# Side-chain substitutions in a minibinder for MliC

Our target is MliC, the membrane-bound lysozyme inhibitor of c-type lysozyme, from Rhodobacterales.

Target sequence: MKKIALLLAFLPAAAFAEERVFECDAPDAEHPEMAAKLVKYDGQQKGHITIGDIDKDVDVFPGLDTLTYLYIGDGYTLHYNVHPEKGTFDYSASGSKSGWGKGACREITGQ

Starting binder: QNFPEFGSAEDQMRAYVKLLVKALKKFKKKDYPDVIRAFFIQVKYYELEGAFDLLVKIIEDHYKNGDITKETREIMLKQLREVLQ

Every structure and outcome here is a computed prediction, with nothing measured in a lab.

## Round 1: E5Q

We begin with E5Q, which is expected to make little difference against the starting design, our first baseline. The binder's E5, in the N-terminal loop, forms a salt bridge with target K40 and rests against target Q44 and Q45. Neutral glutamine holds no lasting contact, so those interactions seem dispensable. The baseline stays.

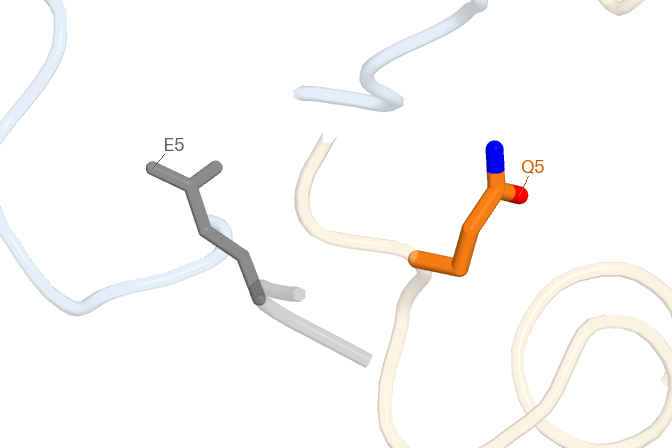
E5Q, with the old binder laid onto the new pose, the old side chain gray and the new one orange; target residues, blue in other close-ups, are too distant to appear. Throughout, dashed lines are the polar contacts of just the one model drawn; some don't hold up in repeat predictions, and the text doesn't count them.

## Round 2: Y16W and K26L

Together, Y16W and K26L are expected to hurt badly. In the binder's first helix, Y16 lies against target F61 and hydrogen-bonds to target H79, while K26 makes a backbone-to-backbone hydrogen bond with target G75. The variant cannot be placed reliably, so we have no new contacts to read. Tryptophan may fit poorly where tyrosine sat, but either substitution could be responsible, and neither is kept.

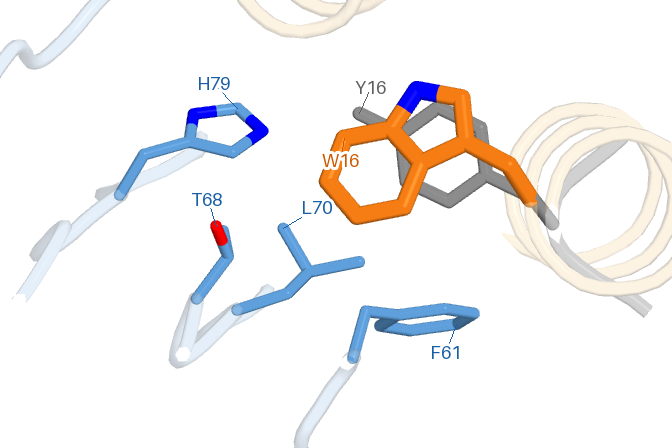
Y16W, with target F61, T68, L70 and H79.

## Round 3: Y16Q

Now take Y16Q alone: it too is expected to hurt greatly. No dependable binding arrangement emerges. Glutamine can form hydrogen bonds, but it is shorter than tyrosine and has no ring to set against target F61. Polarity alone appears insufficient, and Y16 stays.

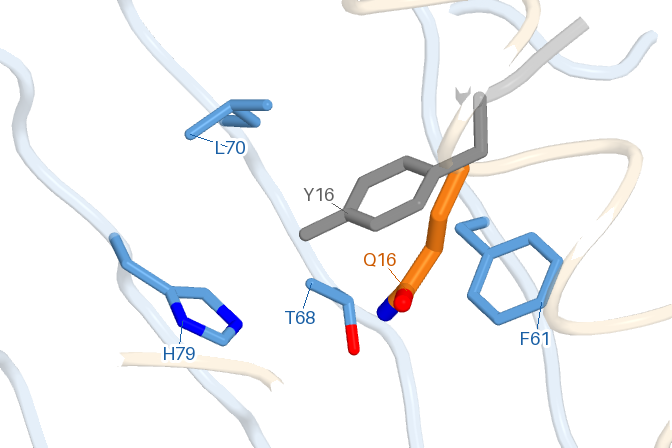
Y16Q, with target F61, T68, L70 and H79.

## Round 4: E5M and Y16F

Pairing E5M with Y16F is expected to do severe harm, and the binder's placement is again uncertain. Phenylalanine keeps the ring but lacks the hydroxyl that bonds to target H79. Since losing the charge of binder E5 mattered little earlier, that hydroxyl is the likelier explanation, although methionine could contribute. We keep the baseline.

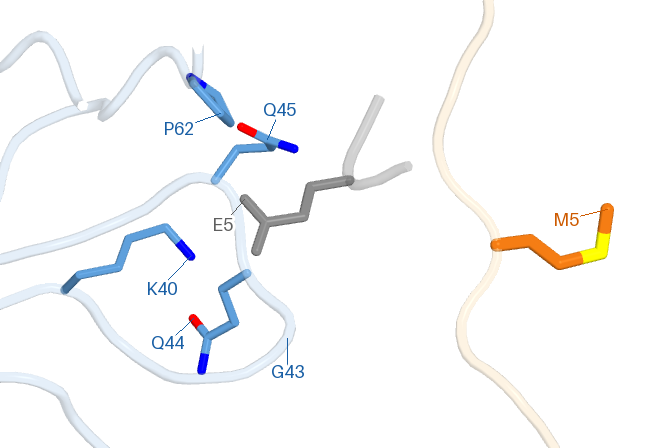
E5M, with the variant laid onto the earlier design's pose, near target K40, Q44 and Q45.

## Round 5: Y16Q and Y45T

Y16Q returns with Y45T, and the combination is expected to hurt heavily. In the binder's second helix, Y45 meets the target at T66, N81 and H83, hydrogen-bonds to its D90, and shares a backbone hydrogen bond with its L64. The variant has no trustworthy pose and is dropped. Because Y16Q does that by itself, we learn little about threonine.

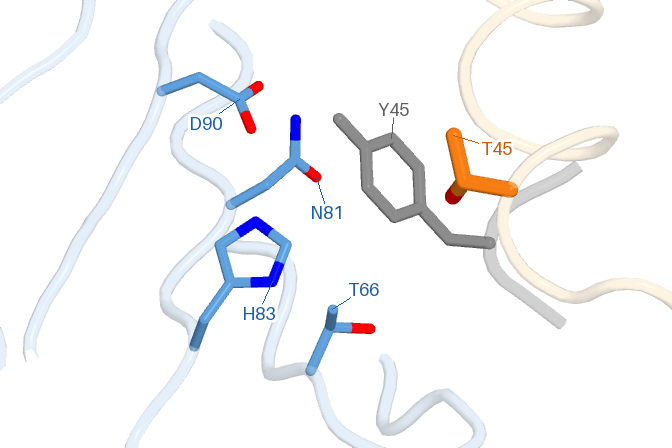
Y45T, with the variant laid onto the earlier design's pose, near target T66, N81, H83 and D90.

## Round 6: L19A and Y45K

L19A with Y45K is expected to help. In the first helix, binder L19 leans on target D59, F61 and L70, which alanine only grazes. At binder position 45, lysine exchanges tyrosine's assorted contacts for a salt bridge with target D90. Contacts also shift around the binder's N-terminal loop, and its Q12 loses a hydrogen bond to the backbone of target P62.

Pairing opposite charges is a plausible benefit, as is moving a greasy side chain away from the target's acidic D59, but we cannot divide the credit. Both substitutions enter the baseline.

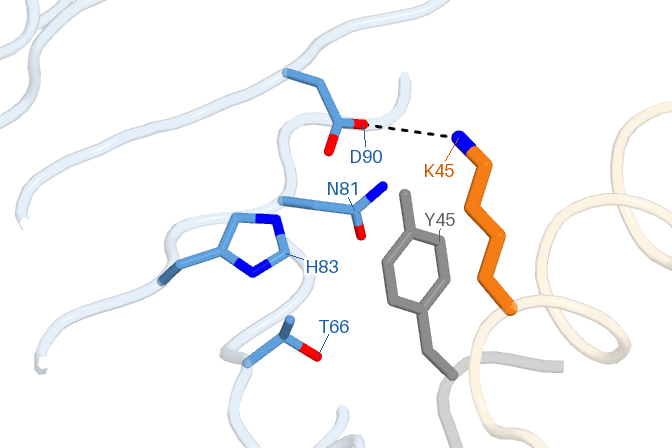
Y45K, with target T66, N81, H83 and D90.

## Round 7: Y46W

Next door in the second helix, Y46W is expected to help a great deal. The binder's tyrosine touches target G63 and hydrogen-bonds to target T68. Tryptophan also bonds to T68, and it packs against both that residue and target F61. Meanwhile, binder Q12 regains its contact with F61 and its bond to the backbone of target P62.

The larger ring system probably covers these target strands better while still offering a hydrogen-bond donor. We carry W46 forward.

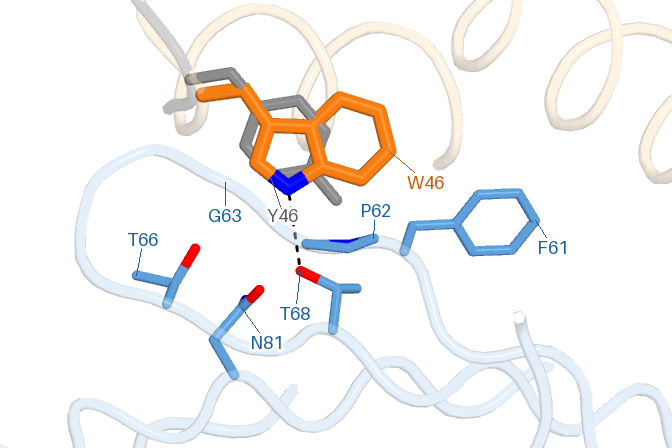
Y46W, with target residues including F61, G63 and T68.

## Round 8: A15F

With A15F, we expect essentially no change. Alanine in the binder's first helix hardly reaches target F61, whereas phenylalanine presses against target D59 and F61. Perhaps covering an acidic group offsets the aromatic packing, but the contacts alone do not explain the result. A15 remains.

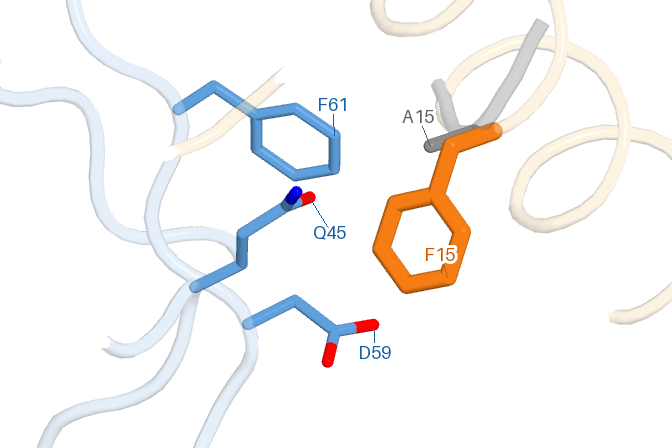
A15F, with target Q45, D59 and F61.

## Round 9: A23T and Q42Y

The combination of A23T and Q42Y is expected to hurt. In the first helix, binder A23 sits against target I72, while threonine meets target T77 instead. In the second, binder Q42 hydrogen-bonds to target T68 and N81 and packs against target T68 and H79. Tyrosine touches all three, but its hydrogen bond goes to target S92.

An amide can both donate and accept hydrogen bonds, so glutamine may suit this polar patch better. Threonine's branch could also be awkward. Neither substitution is retained.

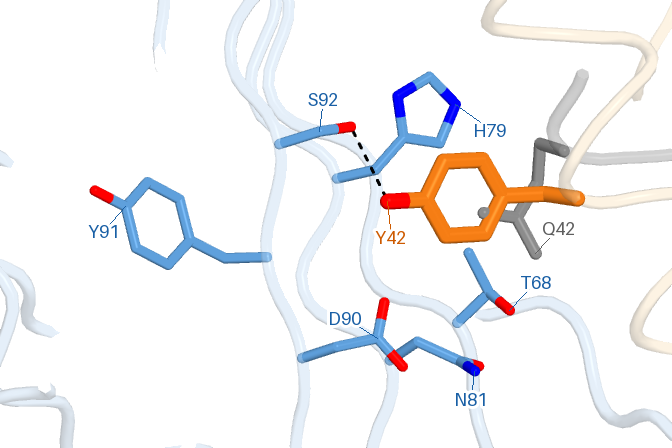
Q42Y, with target residues including T68, H79, N81 and S92.

## Round 10: Y16R and F27W

We expect Y16R plus F27W to hurt severely. In the baseline, binder F27 lies in the loop between the helices, against target G75, Y76 and T77. The variant yields no reliable pose and is set aside. Losing binder Y16 fits the earlier pattern, though extra bulk at position 27 may add to the damage.

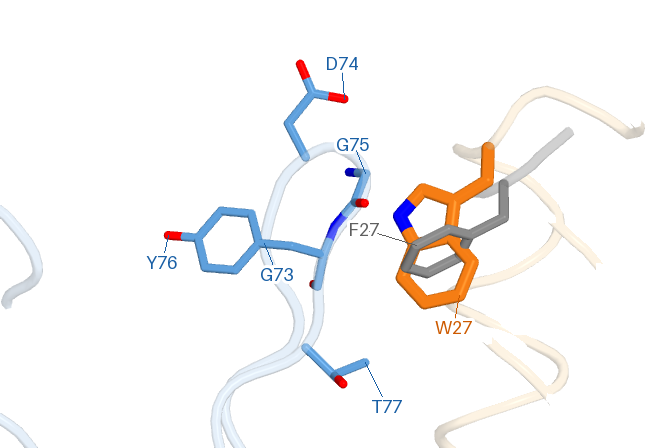
F27W, with the target segment from G73 to T77.

## Round 11: Q12W and K26T

Q12W and K26T, both in the first helix, are expected to be roughly neutral together. Like glutamine, the binder's new tryptophan contacts target F61 and P62 and bonds to the latter's backbone. Binder K26 now only skims the target from I72 to G75, whereas threonine hydrogen-bonds to the backbone of target G73 and G75. Such bonds may merely replace bonds to water. The baseline holds.

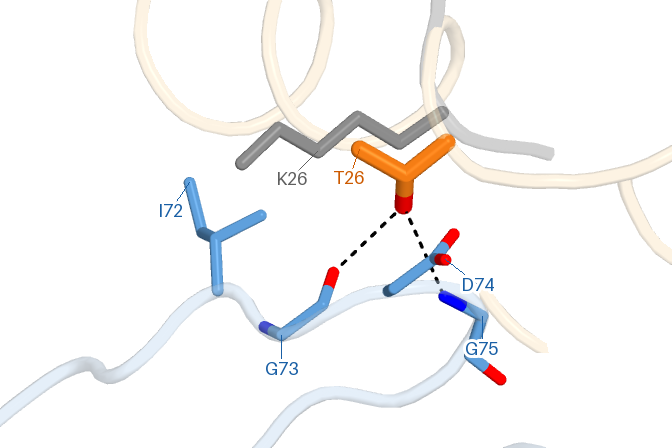
K26T, with target I72, G73, D74 and G75.

## Round 12: F27V

Back in the connecting loop, F27V is expected to help. Valine keeps the contact with target G75 and gives up target Y76 and T77. Around it, binder K26 recovers its backbone bond with G75, binder D31 meets target G95, and binder V35 meets target S94.

A reasonable inference is that the smaller side chain lets this end of the binder settle closer. V27 joins the baseline.

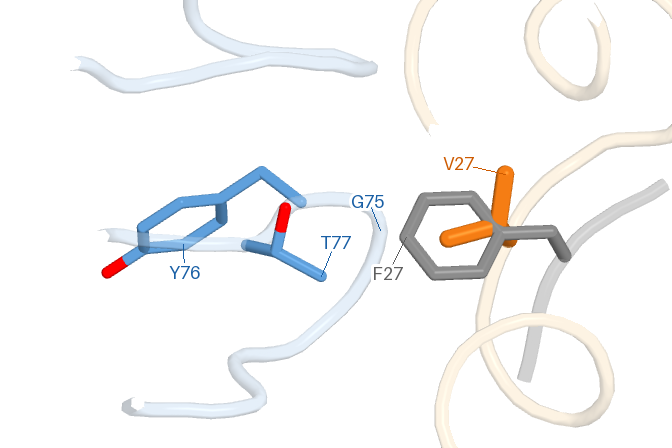
F27V, with target G75, Y76 and T77.

## Round 13: Q1N and A19V

Little change is expected from Q1N with A19V. At the binder's tip, Q1 only brushes target L64, and asparagine finds no stable partner. Valine at binder position 19 packs against target L70 and I72, which alanine scarcely reaches. That looks like a good hydrophobic match, yet the pair brings no clear gain and is not kept.

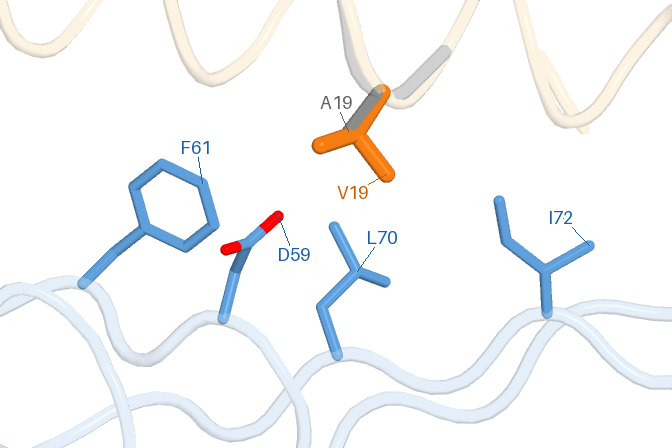
A19V, with target D59, F61, L70 and I72.

## Round 14: D34H

D34H is expected to leave things about where they are. In the second helix, binder D34 makes only glancing contact with target S94, while histidine forms a backbone hydrogen bond with it. This peripheral position seems to accept either residue, and we stay with D34.

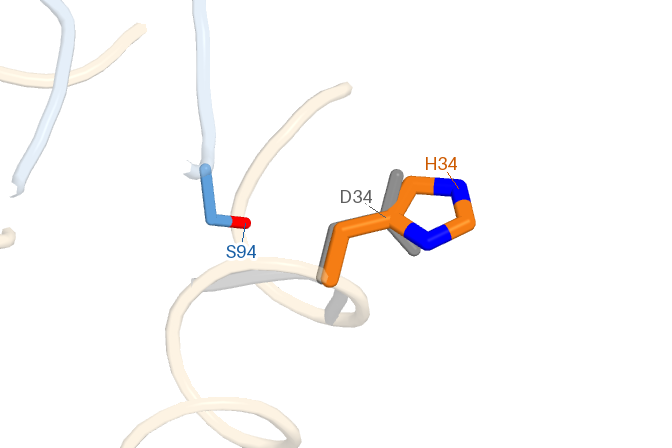
D34H, with target S94.

## Round 15: E5T and W46H

Making E5T and W46H together is expected to hurt. Binder E5 has no persistent contact by now, and threonine hardly reaches target Q45. At binder position 46, histidine loses tryptophan's packing on target F61 and T68 and its bond to T68, only brushing target G63 and T66. Binder Q42 loses its own bond to T68 as well. The smaller ring is the likelier cause, though it is not tested alone. Both substitutions are dropped.

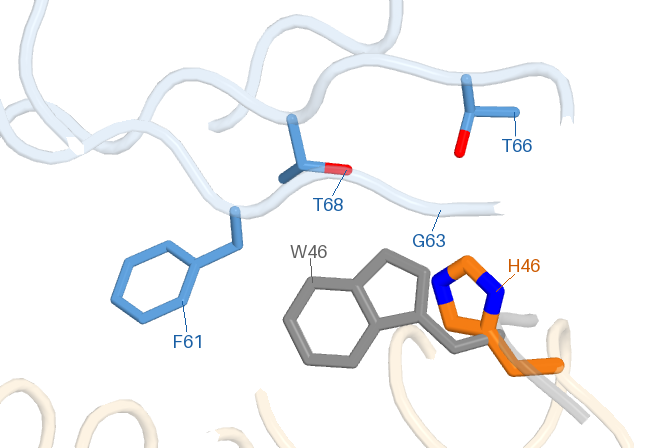
W46H, with target F61, G63, T66 and T68.

## Round 16: F3R and A23L

F3R alongside A23L is expected to hurt a great deal. In the N-terminal loop, binder F3 rests on target P62, while arginine merely grazes target G43. Leucine at binder position 23 contacts target T77 as well as I72, but the backbone bond between binder K26 and target G75 disappears. Either loss could matter, and new contacts with target L64 apparently do not compensate. The baseline stands.

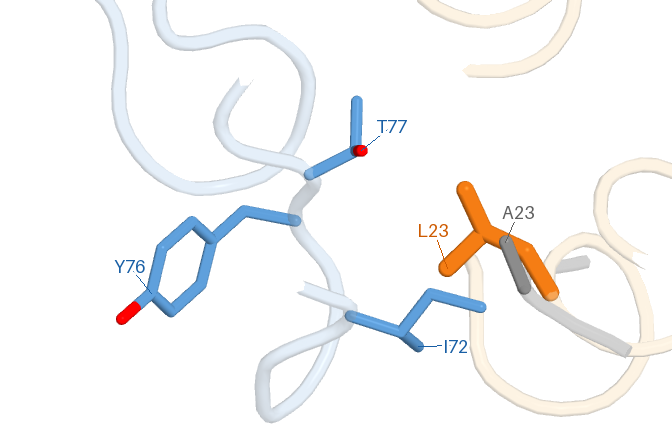
A23L in the double variant, with target I72, Y76 and T77.

## Round 17: A23L

On its own, A23L is also expected to hurt greatly, so the damage does not require F3R. Again leucine touches target I72 and T77, and again binder K26 loses its bond to target G75. The larger side chain probably props the helix away from the target, which would also fit the variant carrying A23T. Alanine stays.

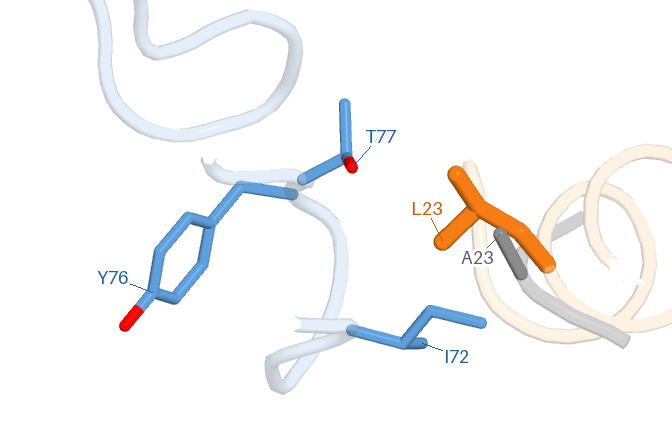
A23L alone, with target I72, Y76 and T77.

## The resulting design

The best design is the baseline from round 12, carrying L19A, F27V, Y45K and Y46W. It is predicted to be far better than the start, with a confidently modelled interface.

Final sequence: QNFPEFGSAEDQMRAYVKALVKALKKVKKKDYPDVIRAFFIQVKKWELEGAFDLLVKIIEDHYKNGDITKETREIMLKQLREVLQ

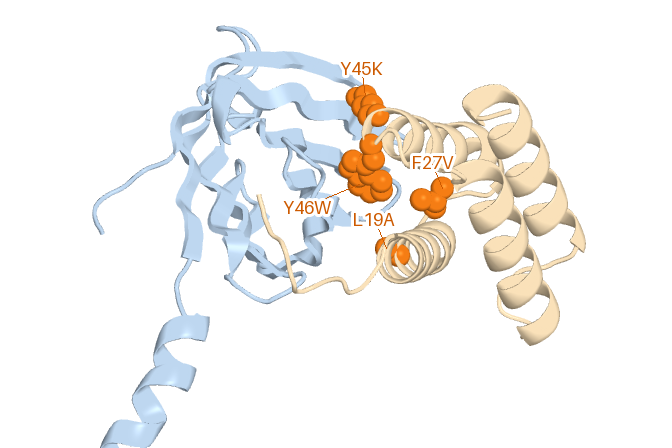
The whole final complex, with the target pale blue, the binder pale orange and the side chains that differ from the start as orange spheres.

So what does MliC want from a binder? The predictions favor aromatic side chains that also hydrogen-bond along its strands. Binder Y16 and W46 both pack against target F61, bonding to target H79 and T68 respectively. Beside them, binder F39 covers target L70, T77 and H79, and binder F3, F6 and Q12 engage target P62. For the polar surface, the favored design offers an amide, Q42, to target T68 and N81, and a positive charge, K45, to target D90, though neither position is varied alone.

Near target I72 and G75, the predictions favor small binder residues: alanine at 23, and valine over phenylalanine at 27. They argue against replacing Y16, shrinking W46 or enlarging A23. Extra contacts at binder positions 15, 19, 26 and 34 bring no evident predicted gain, so avoid adding bulk just to touch more of the target, especially where it could hold the two backbones apart.